# Fitting a nanobody to a hemerythrin-like protein

How can a binder cover a helical surface where greasy side chains lie among charges and amides? Burying the first is favorable, but burying the others costs their water unless new polar partners replace it. This was the problem posed by a hemerythrin-like domain-containing protein from Variovorax. All structures and outcomes here were computed, and none was measured in a laboratory.

Target sequence: MLAAECAWAILRAEHVRTRELLARLETAMKAGGEAGVRQQARSAIEAIERLQAFEETTHRPKGVVMLNMLRGRSSEADGLLDQLDSESERCSGLLAQAKILLASAESGDNTGADVDADALLRQHRQLMSAHLDKEDTLLHSHTALLLSPEEWAAVVSSISKEVGAARKRGHRRSPLRGQVPKPAG

Starting nanobody (VHH): QVQLVESGGGLVQAGGSLRLSCAASGFTSDSYIMRWYRQAPGKEREWVAAIENVLGFTYYADSVKGRFTISRDNAKNTVYLQMNSLKPEDTAVYYCNVLLLLPFPPLVSYWGQGTQVTVSA

Here is the predicted structure of the unmutated complex.
């Protein structure tokens, strides 16, 4: 199996996991009723935190080397990377803002915080879905075209290190932020 | 400066209709939620309806579902609240509000001055 096919098989499997976590978040938001608003909020916060943790500690670190190697190869690829970075930052902000509103709703706030959070999470779901589709199609195509076999070997090596590190974090639950260089914004 | 100007309030008999408008200006966010609240004399302000601008989803409080419709005119940056089958308990000052979703935290909202709706028995 080519190194590129190996790398993208792992990254696409993680995109499937992200979509599963998004579906669980959507289910948590739909489980409400008047008596369940506080429990709905708690469940949604937990689902958001699982999504954030997966992105920060499992998925994002695996893409860093590949994205850094692609940067600078063409103006079209750089434009795609800028768009993906902007979308990722926006998705992160939508989740953070939704958590603030859900915490207020969990505390009994009746001023529409749960409605506002639902609106943010619908925008997040739409944006994240489009973002993952771009990664699975456009980003895949650009990396397949522009990275050399030697660069793909380095990408696969980086991904393998992150899989080993994730297994150890799963046993201990430790902070991992900072183990891989932060992508340029 | 962000400005929200409500209009369309007035006196109407029970069963009647009114259409409120909220003209919004002074912000450049690509993502926001326009909301209507109301406050009856001696009561706390309550949320009534909302519309978000990106996907166009609408939301309603249970007390107004089926009677009120929120809508948006993209060309005029104006939000409307069509109020049908009005009841005396709908009597209140109606406030327009915008929640700006970008830039990121903290969340920021702005209020209009309000428009009086009075529904006579």
């Amino acid at each position: 199996m080519l190194a590129a096919e190996c790398a993208w098989a792992i990254l696409r499997a993680e995109h499937v996991r992200t979509r599963e976590l998004l579906a669980r978040l959507e289910t948590a938001m739909k489980a409400g009723g008047e008596a369940g608003v506080r429990q709905q909020a708690r469940s949604a916060i937990e689902a958001i935190e699982r999504l954030q943790a997966f992105e920060e500690t499992t998925h994002r670190p695996k893409g860093v080397v590949m994205l850094n190697m692609l940067r600078g190869r063409s103006s079209e690829a750089d434009g795609l990377l800028d768009q993906l970075d902007s979308e990722s930052e926006r998705c992160s902000g939508l989740l953070a803002q939704a958590k603030i509103l859900l915490a207020s709703a969990e505390s009994g706030d009746n001023t529409g915080a749960d409605v506002d959070a639902d609106a943010l999470l619908r925008q997040h779901r739409q944006l994240m879905s489009a973002h993952l589709d771009k990664e699975d199609t456009l980003l895949h195509s650009h990396t397949a075209l522009l990275l050399s076999p030697e660069e793909w070997a380095a990408v696969v090596s980086s991904i393998s290190k992150e899989v080993g590190a994730a297994r150890k974090r799963g046993h201990r639950r430790s902070p991992l932020r900072g183990q891989v260089p932060k992508p340029a914004g | 400066q962000v400005q929200l100007v409500e209009s369309g309030g007035g006196l109407v008999q029970a069963g009647g209709s009114l259409r409120l408008s909220c003209a919004a200006s002074g912000f450049t966010s690509d993502s926001y939620i326009m909301r209507w609240y109301r406050q009856a004399p001696g009561k706390e302000r309550e949320w009534v309806a909302a519309i978000e601008n990106v996907l166009g989803f609408t939301y309603y409080a249970d007390s107004v579902k089926g009677r009120f419709t929120i809508s948006r005119d993209n060309a005029k940056n104006t939000v409307y609240l069509q109020m049908n089958s009005l009841k005396p308990e709908d009597t209140a000052v109606y406030y327009c509000n915008v929640l700006l979703l970008l830039p990121f935290p903290p969340l920021v909202s702005y209020w209009g001055q309000g428009t009086q709706v009075t529904v006579s028995a």

Numbering runs sequentially along each chain, without an antibody scheme. The nanobody's CDR1 and CDR2 loops mainly faced the target's helical stretch from Val115 to Gln126, while CDR3 also reached Gly93 to Leu101. Each trial mutated the nanobody and was compared with the parent sequence, the best design up to that point.

## 1. Ile33 to Arg, Glu52 to Leu

Mutating Ile33 in CDR1 to Arg and Glu52 in CDR2 to Leu ranked far lower. Both original residues had touched the target's Ala119, with Ile33 also against its Asp116 and Glu52 hydrogen-bonded to its Gln123. The variant could not be placed reliably. A bulky charge and a lost polar partner were both plausible causes.

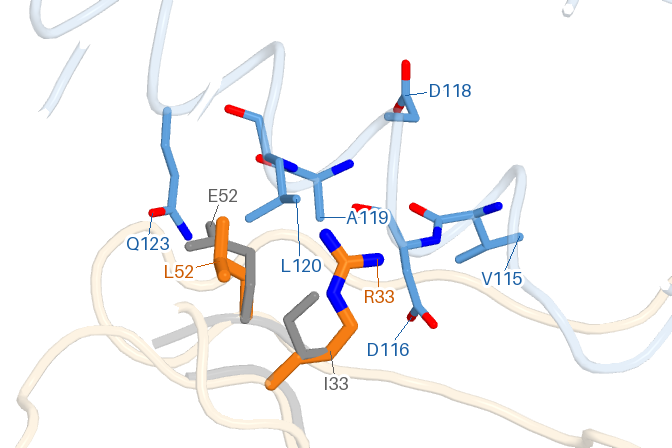
Ile33 to Arg and Glu52 to Leu, overlaid on the parent's pose near target Asp116, Ala119 and Gln123, with old side chains gray, new ones orange and target residues blue. Each close-up shows one of several predicted models, with close polar atoms joined by dashes; only those that persist from model to model count as bonds in the text.

## 2. Phe104 to Asn, Leu107 to Ile

In CDR3, Phe104 to Asn with Leu107 to Ile was predicted to be harmful. The phenyl ring had lain on the target's Gly93, whereas Asn only grazed its Gln97. Ile107 retained the target's Gln97 and Leu101 and added Ile100. Glycine leaves a flat patch of helix exposed, so losing its aromatic cover may have outweighed that addition.

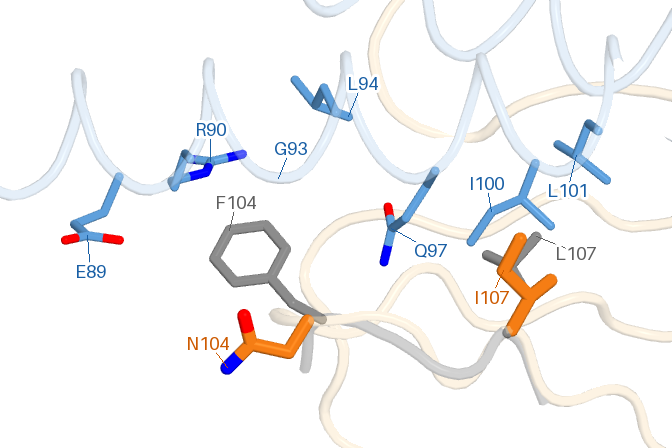
Phe104 to Asn and Leu107 to Ile beside target Gly93, Gln97, Ile100 and Leu101.

## 3. Leu55 to Asp, Leu101 to Asn

Changing Leu55 in CDR2 to Asp and Leu101 in CDR3 to Asn lowered the ranking. Leu55 had spanned the target's Arg122, Gln123 and Gln126, but Asp kept only Gln126. Asn101 merely brushed the target's Leu120, which leucine had packed against. The nanobody's Tyr59 gained a hydrogen bond to the backbone of target Ala119, apparently too little to offset the lost packing.

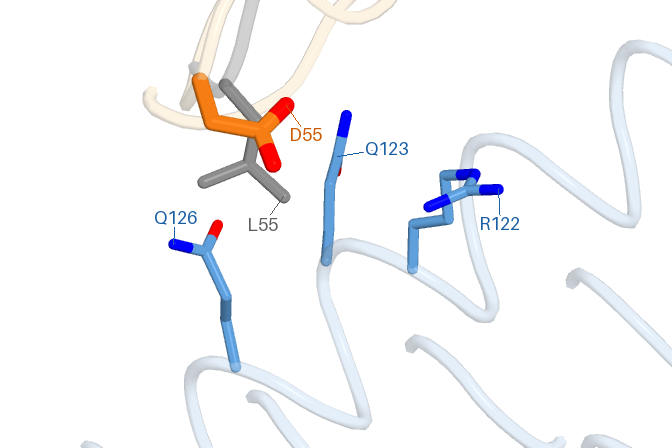
Leu55 to Asp beside target Arg122, Gln123 and Gln126.

## 4. Ser31 to Glu, Pro105 to Leu

Ser31 to Glu in CDR1, paired with Pro105 to Leu in CDR3, ranked much lower. Position 31 traded a hydrogen bond to the target's Gln123 for a salt bridge to its Arg90. Leu105 lost proline's contact with target Ile100 and scarcely reached Gln97, while the nanobody's Leu55 left target Arg122. Removing a rigid proline may have loosened the loop, and the new salt bridge did not rescue the pair.

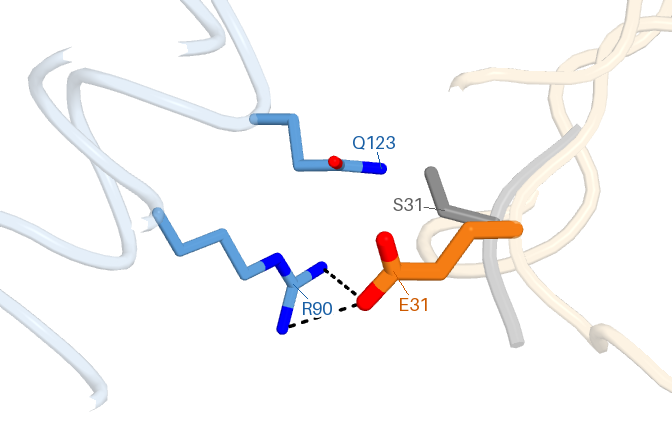
Ser31 to Glu with target Arg90 and Gln123.

## 5. Glu52 to Leu, Leu101 to Asp

The combination of Glu52 to Leu and Leu101 to Asp was predicted to be very harmful, and no dependable arrangement emerged. It removed the carboxylate that bonded to the target's Gln123 and put another where leucine had met the target's Leu120. Stripping water from a charge beside hydrocarbon is costly, though either mutation could have been responsible.

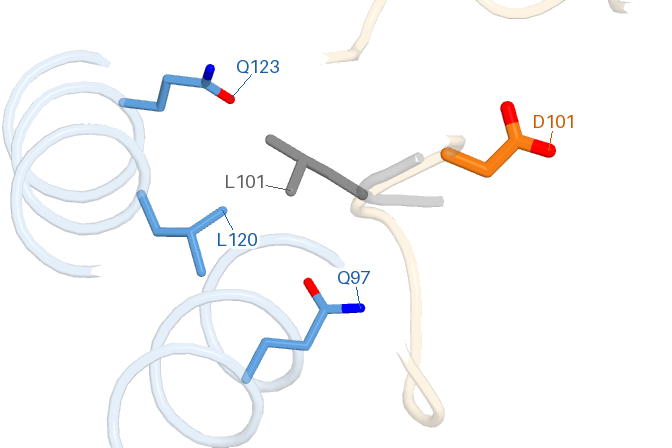
Leu101 to Asp, overlaid on the parent's pose near target Gln97, Leu120 and Gln123.

## 6. Phe57 to Ala, Tyr59 to His

Replacing two CDR2 aromatics, Phe57 with Ala and Tyr59 with His, sent the ranking far lower. Phe57 had rested on the target's Arg122. Tyr59 had covered its Val115, Asp118 and Ala119 while hydrogen-bonding to Asp118 and Arg122. The smaller replacements probably could not fill this space, and the binding geometry became uncertain.

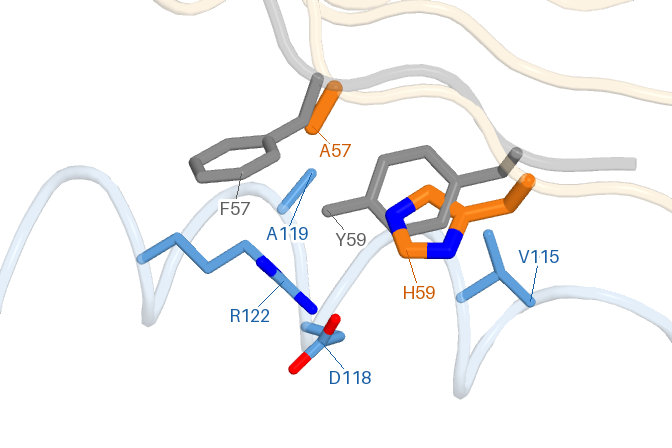
Phe57 to Ala and Tyr59 to His near target Val115, Asp118, Ala119 and Arg122.

## 7. Val54 to Glu, Pro105 to Ser

Val54 to Glu in CDR2, together with Pro105 to Ser, ranked far below the parent sequence. Valine had packed against the target's Gln123 and proline against its Ile100. Both compact nonpolar groups became polar, and no convincing complex was predicted, which left their separate effects unknown.

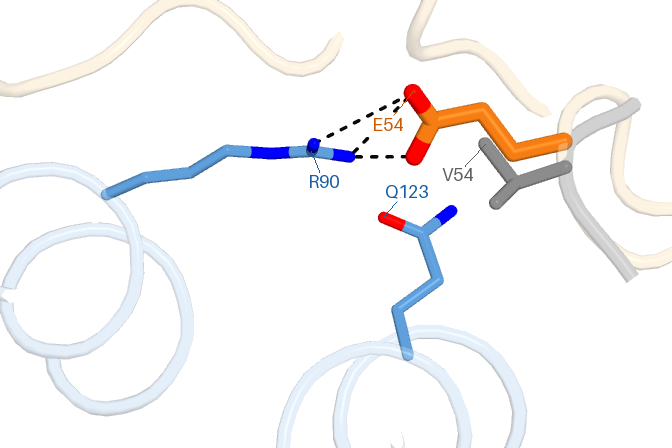
Val54 to Glu near target Arg90 and Gln123.

## 8. Tyr59 to Arg

On its own, Tyr59 to Arg was predicted to be strongly harmful. Arginine might have paired with the target's Asp118, but would also have brought positive charge near its Arg122. The variant found no reliable placement. Tyrosine probably suited this spot because its ring covered target Val115 and Ala119 while its neutral hydroxyl could both donate and accept hydrogen bonds.

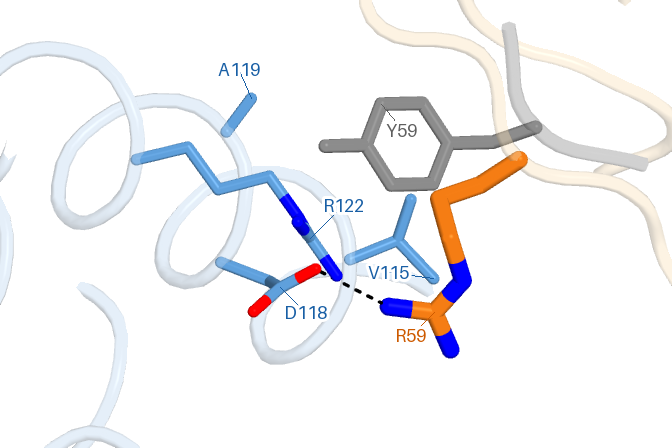
Tyr59 to Arg near target Val115, Asp118, Ala119 and Arg122.

## 9. Ser31 to Asn, Arg35 to Lys

Two CDR1 mutations, Ser31 to Asn and Arg35 to Lys, ranked higher and were carried into the new parent sequence. Asn kept the hydrogen bond to the target's Gln123, and Lys kept the packing and salt bridge with its Asp116. The chemical roles were preserved, but unchanged contacts did not explain the gain.

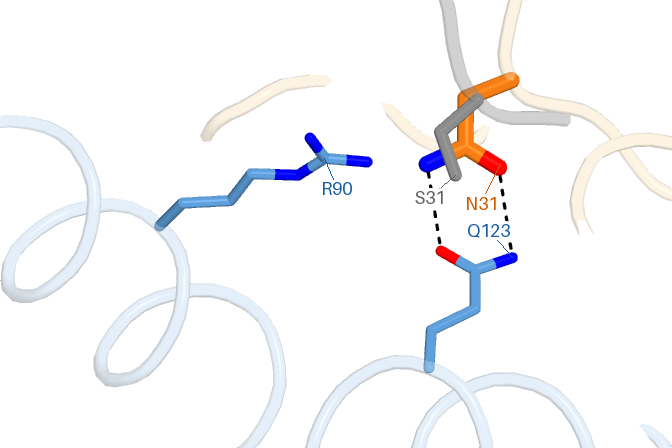
Ser31 to Asn with target Arg90 and Gln123.

## 10. Asn31 to Ser, Leu55 to Phe

Returning Asn31 to Ser while mutating Leu55 to Phe ranked lower. Ser still bonded to the target's Gln123. Phe55 kept that same partner but exchanged target Arg122 for Gln126, which the nanobody's Phe57 now also touched. The loss could have come from the reversion, the larger ring or both.

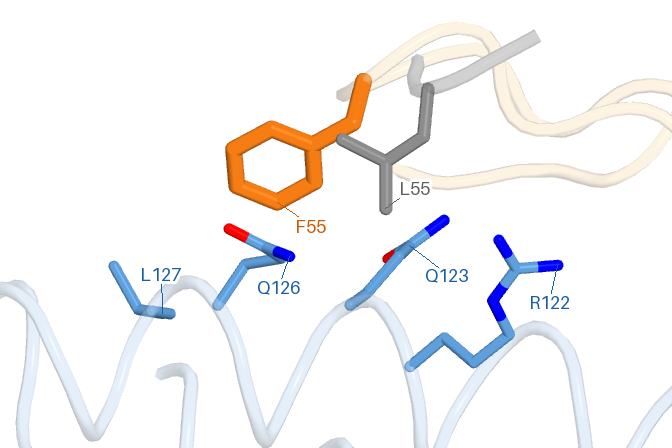
Leu55 to Phe beside target Arg122, Gln123, Gln126 and Leu127.

## 11. Tyr59 to Leu, Pro105 to Leu

Introducing Leu at both Tyr59 and Pro105 was predicted to be highly harmful, leaving the nanobody's position unresolved. Leucine lacked the hydroxyl that had served the target's Asp118 and Arg122, and the proline against its Ile100 was gone too. The result fitted a need for tyrosine at 59 without isolating it.

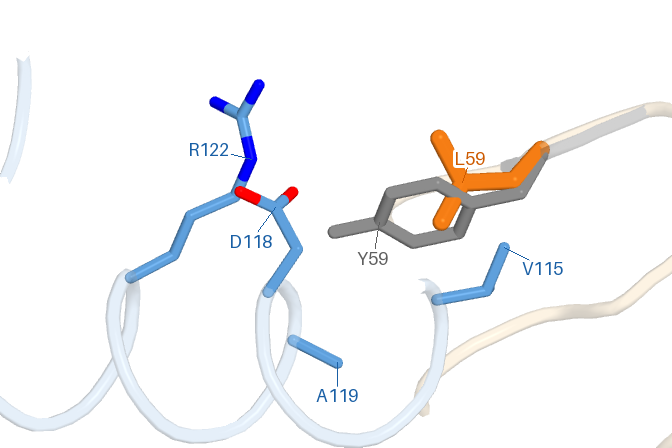
Tyr59 to Leu, overlaid on the parent's pose near target Val115, Asp118, Ala119 and Arg122.

## 12. Leu102 to Phe, Leu107 to Met

In CDR3, Leu102 to Phe with Leu107 to Met ranked higher, and both joined the parent sequence. Position 102 kept its backbone hydrogen bond to the target's Gln97. Flexible Met107 retained target Gln97 and Leu101 and added Ile100, while the nanobody's Phe104 reached target Glu89. Fuller packing may have helped, but Ile107 had also reached Ile100 in a lower-ranking pair, so that contact guaranteed nothing.

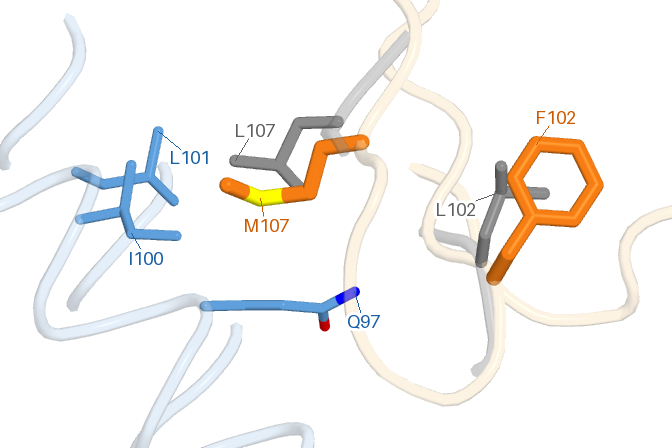
Leu102 to Phe and Leu107 to Met with target Gln97, Ile100 and Leu101.

## 13. Ile33 to Arg, Val54 to Tyr

With Ile33 mutated to Arg and Val54 to Tyr, the design ranked far lower. In the parent sequence these branched residues lay against the target's Asp116 and Gln123, respectively. The variant had no trustworthy fit, perhaps because of crowding. As in trial 1, a design offering Arg33 beside target Asp116 fared poorly, though Arg33 was not tested alone.

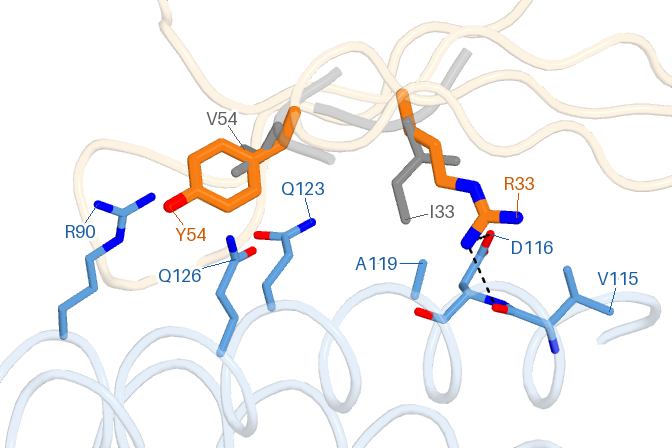
Ile33 to Arg and Val54 to Tyr near target Asp116, Ala119 and Gln123.

## 14. Leu101 to Tyr

The single CDR3 mutation Leu101 to Tyr was predicted to be helpful and entered the parent sequence. Tyrosine kept the packing on the target's Leu120 and added a hydrogen bond to its Gln123. Nearby, the nanobody's Asn31 switched from target Gln123 to Arg90, Glu52 packed against Gln123, and Phe102 met Arg90. Its Leu55 and Phe104 lost target Arg122 and Glu89, respectively. Tyrosine probably succeeded by adding a polar tip while preserving the nonpolar bulk that Asn and Asp had lacked.

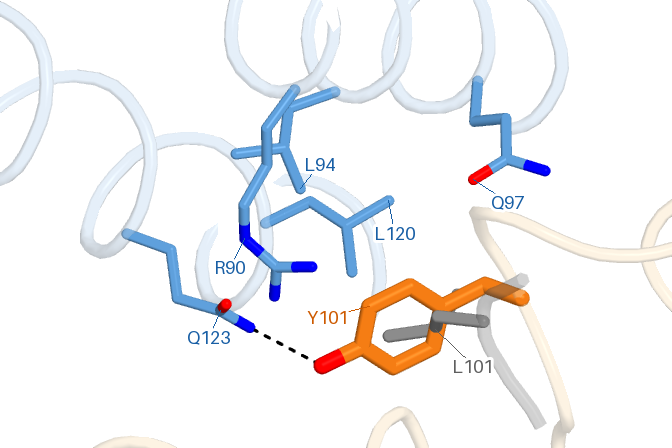
Leu101 to Tyr among target Arg90, Leu94, Gln97, Leu120 and Gln123.

## 15. Ile33 to Gly

Ile33 to Gly alone ranked much lower. Isoleucine had packed on the target's Asp116, whereas glycine made no persistent contact. The hydrogen bonds from nanobody Asn31 to target Arg90 and from Tyr101 to target Gln123 also vanished. This suggested that isoleucine supported its neighbors as well as filling space.

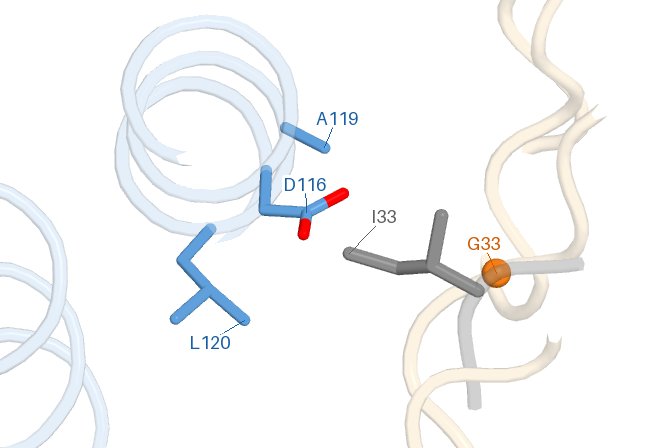
Ile33 to Gly near target Asp116, Ala119 and Leu120.

## What this target wants

The best design came from trial 14 and carried Asn31, Lys35, Tyr101, Phe102 and Met107. It ranked far higher than the start, with a confidently predicted interface.

Final sequence: QVQLVESGGGLVQAGGSLRLSCAASGFTSDNYIMKWYRQAPGKEREWVAAIENVLGFTYYADSVKGRFTISRDNAKNTVYLQMNSLKPEDTAVYYCNVLLYFPFPPMVSYWGQGTQVTVSA

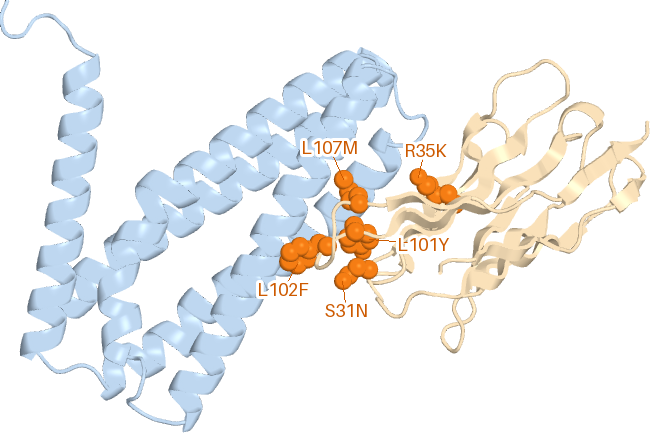
The final complex, with the target pale blue, the nanobody pale orange and side chains differing from the start as orange spheres.

The predictions favored tyrosine where nonpolar and polar target groups meet: at nanobody position 59 over Val115, Asp118, Ala119 and Arg122, and at 101 against Leu120 and Gln123. They also favored a medium-sized hydrophobe, Ile33, beside the target's Asp116. Single mutations supported these three choices.

The other preferences were less certain. The best model answered the target's Asp116 with a positive Lys35, its Gln123 with a hydrogen-bonding Glu52 and its Arg90 with Asn31. Nonpolar Val54, Leu55 and Phe57 covered the target from Arg122 to Gln126, while Phe102 and Met107 covered it from Arg90 to Leu101.

The predictions argued against emptying position 33 or putting arginine at 59. More tentatively, they disfavored arginine at 33, replacing Glu52 or Pro105, and trading nonpolar packing for small polar or charged side chains.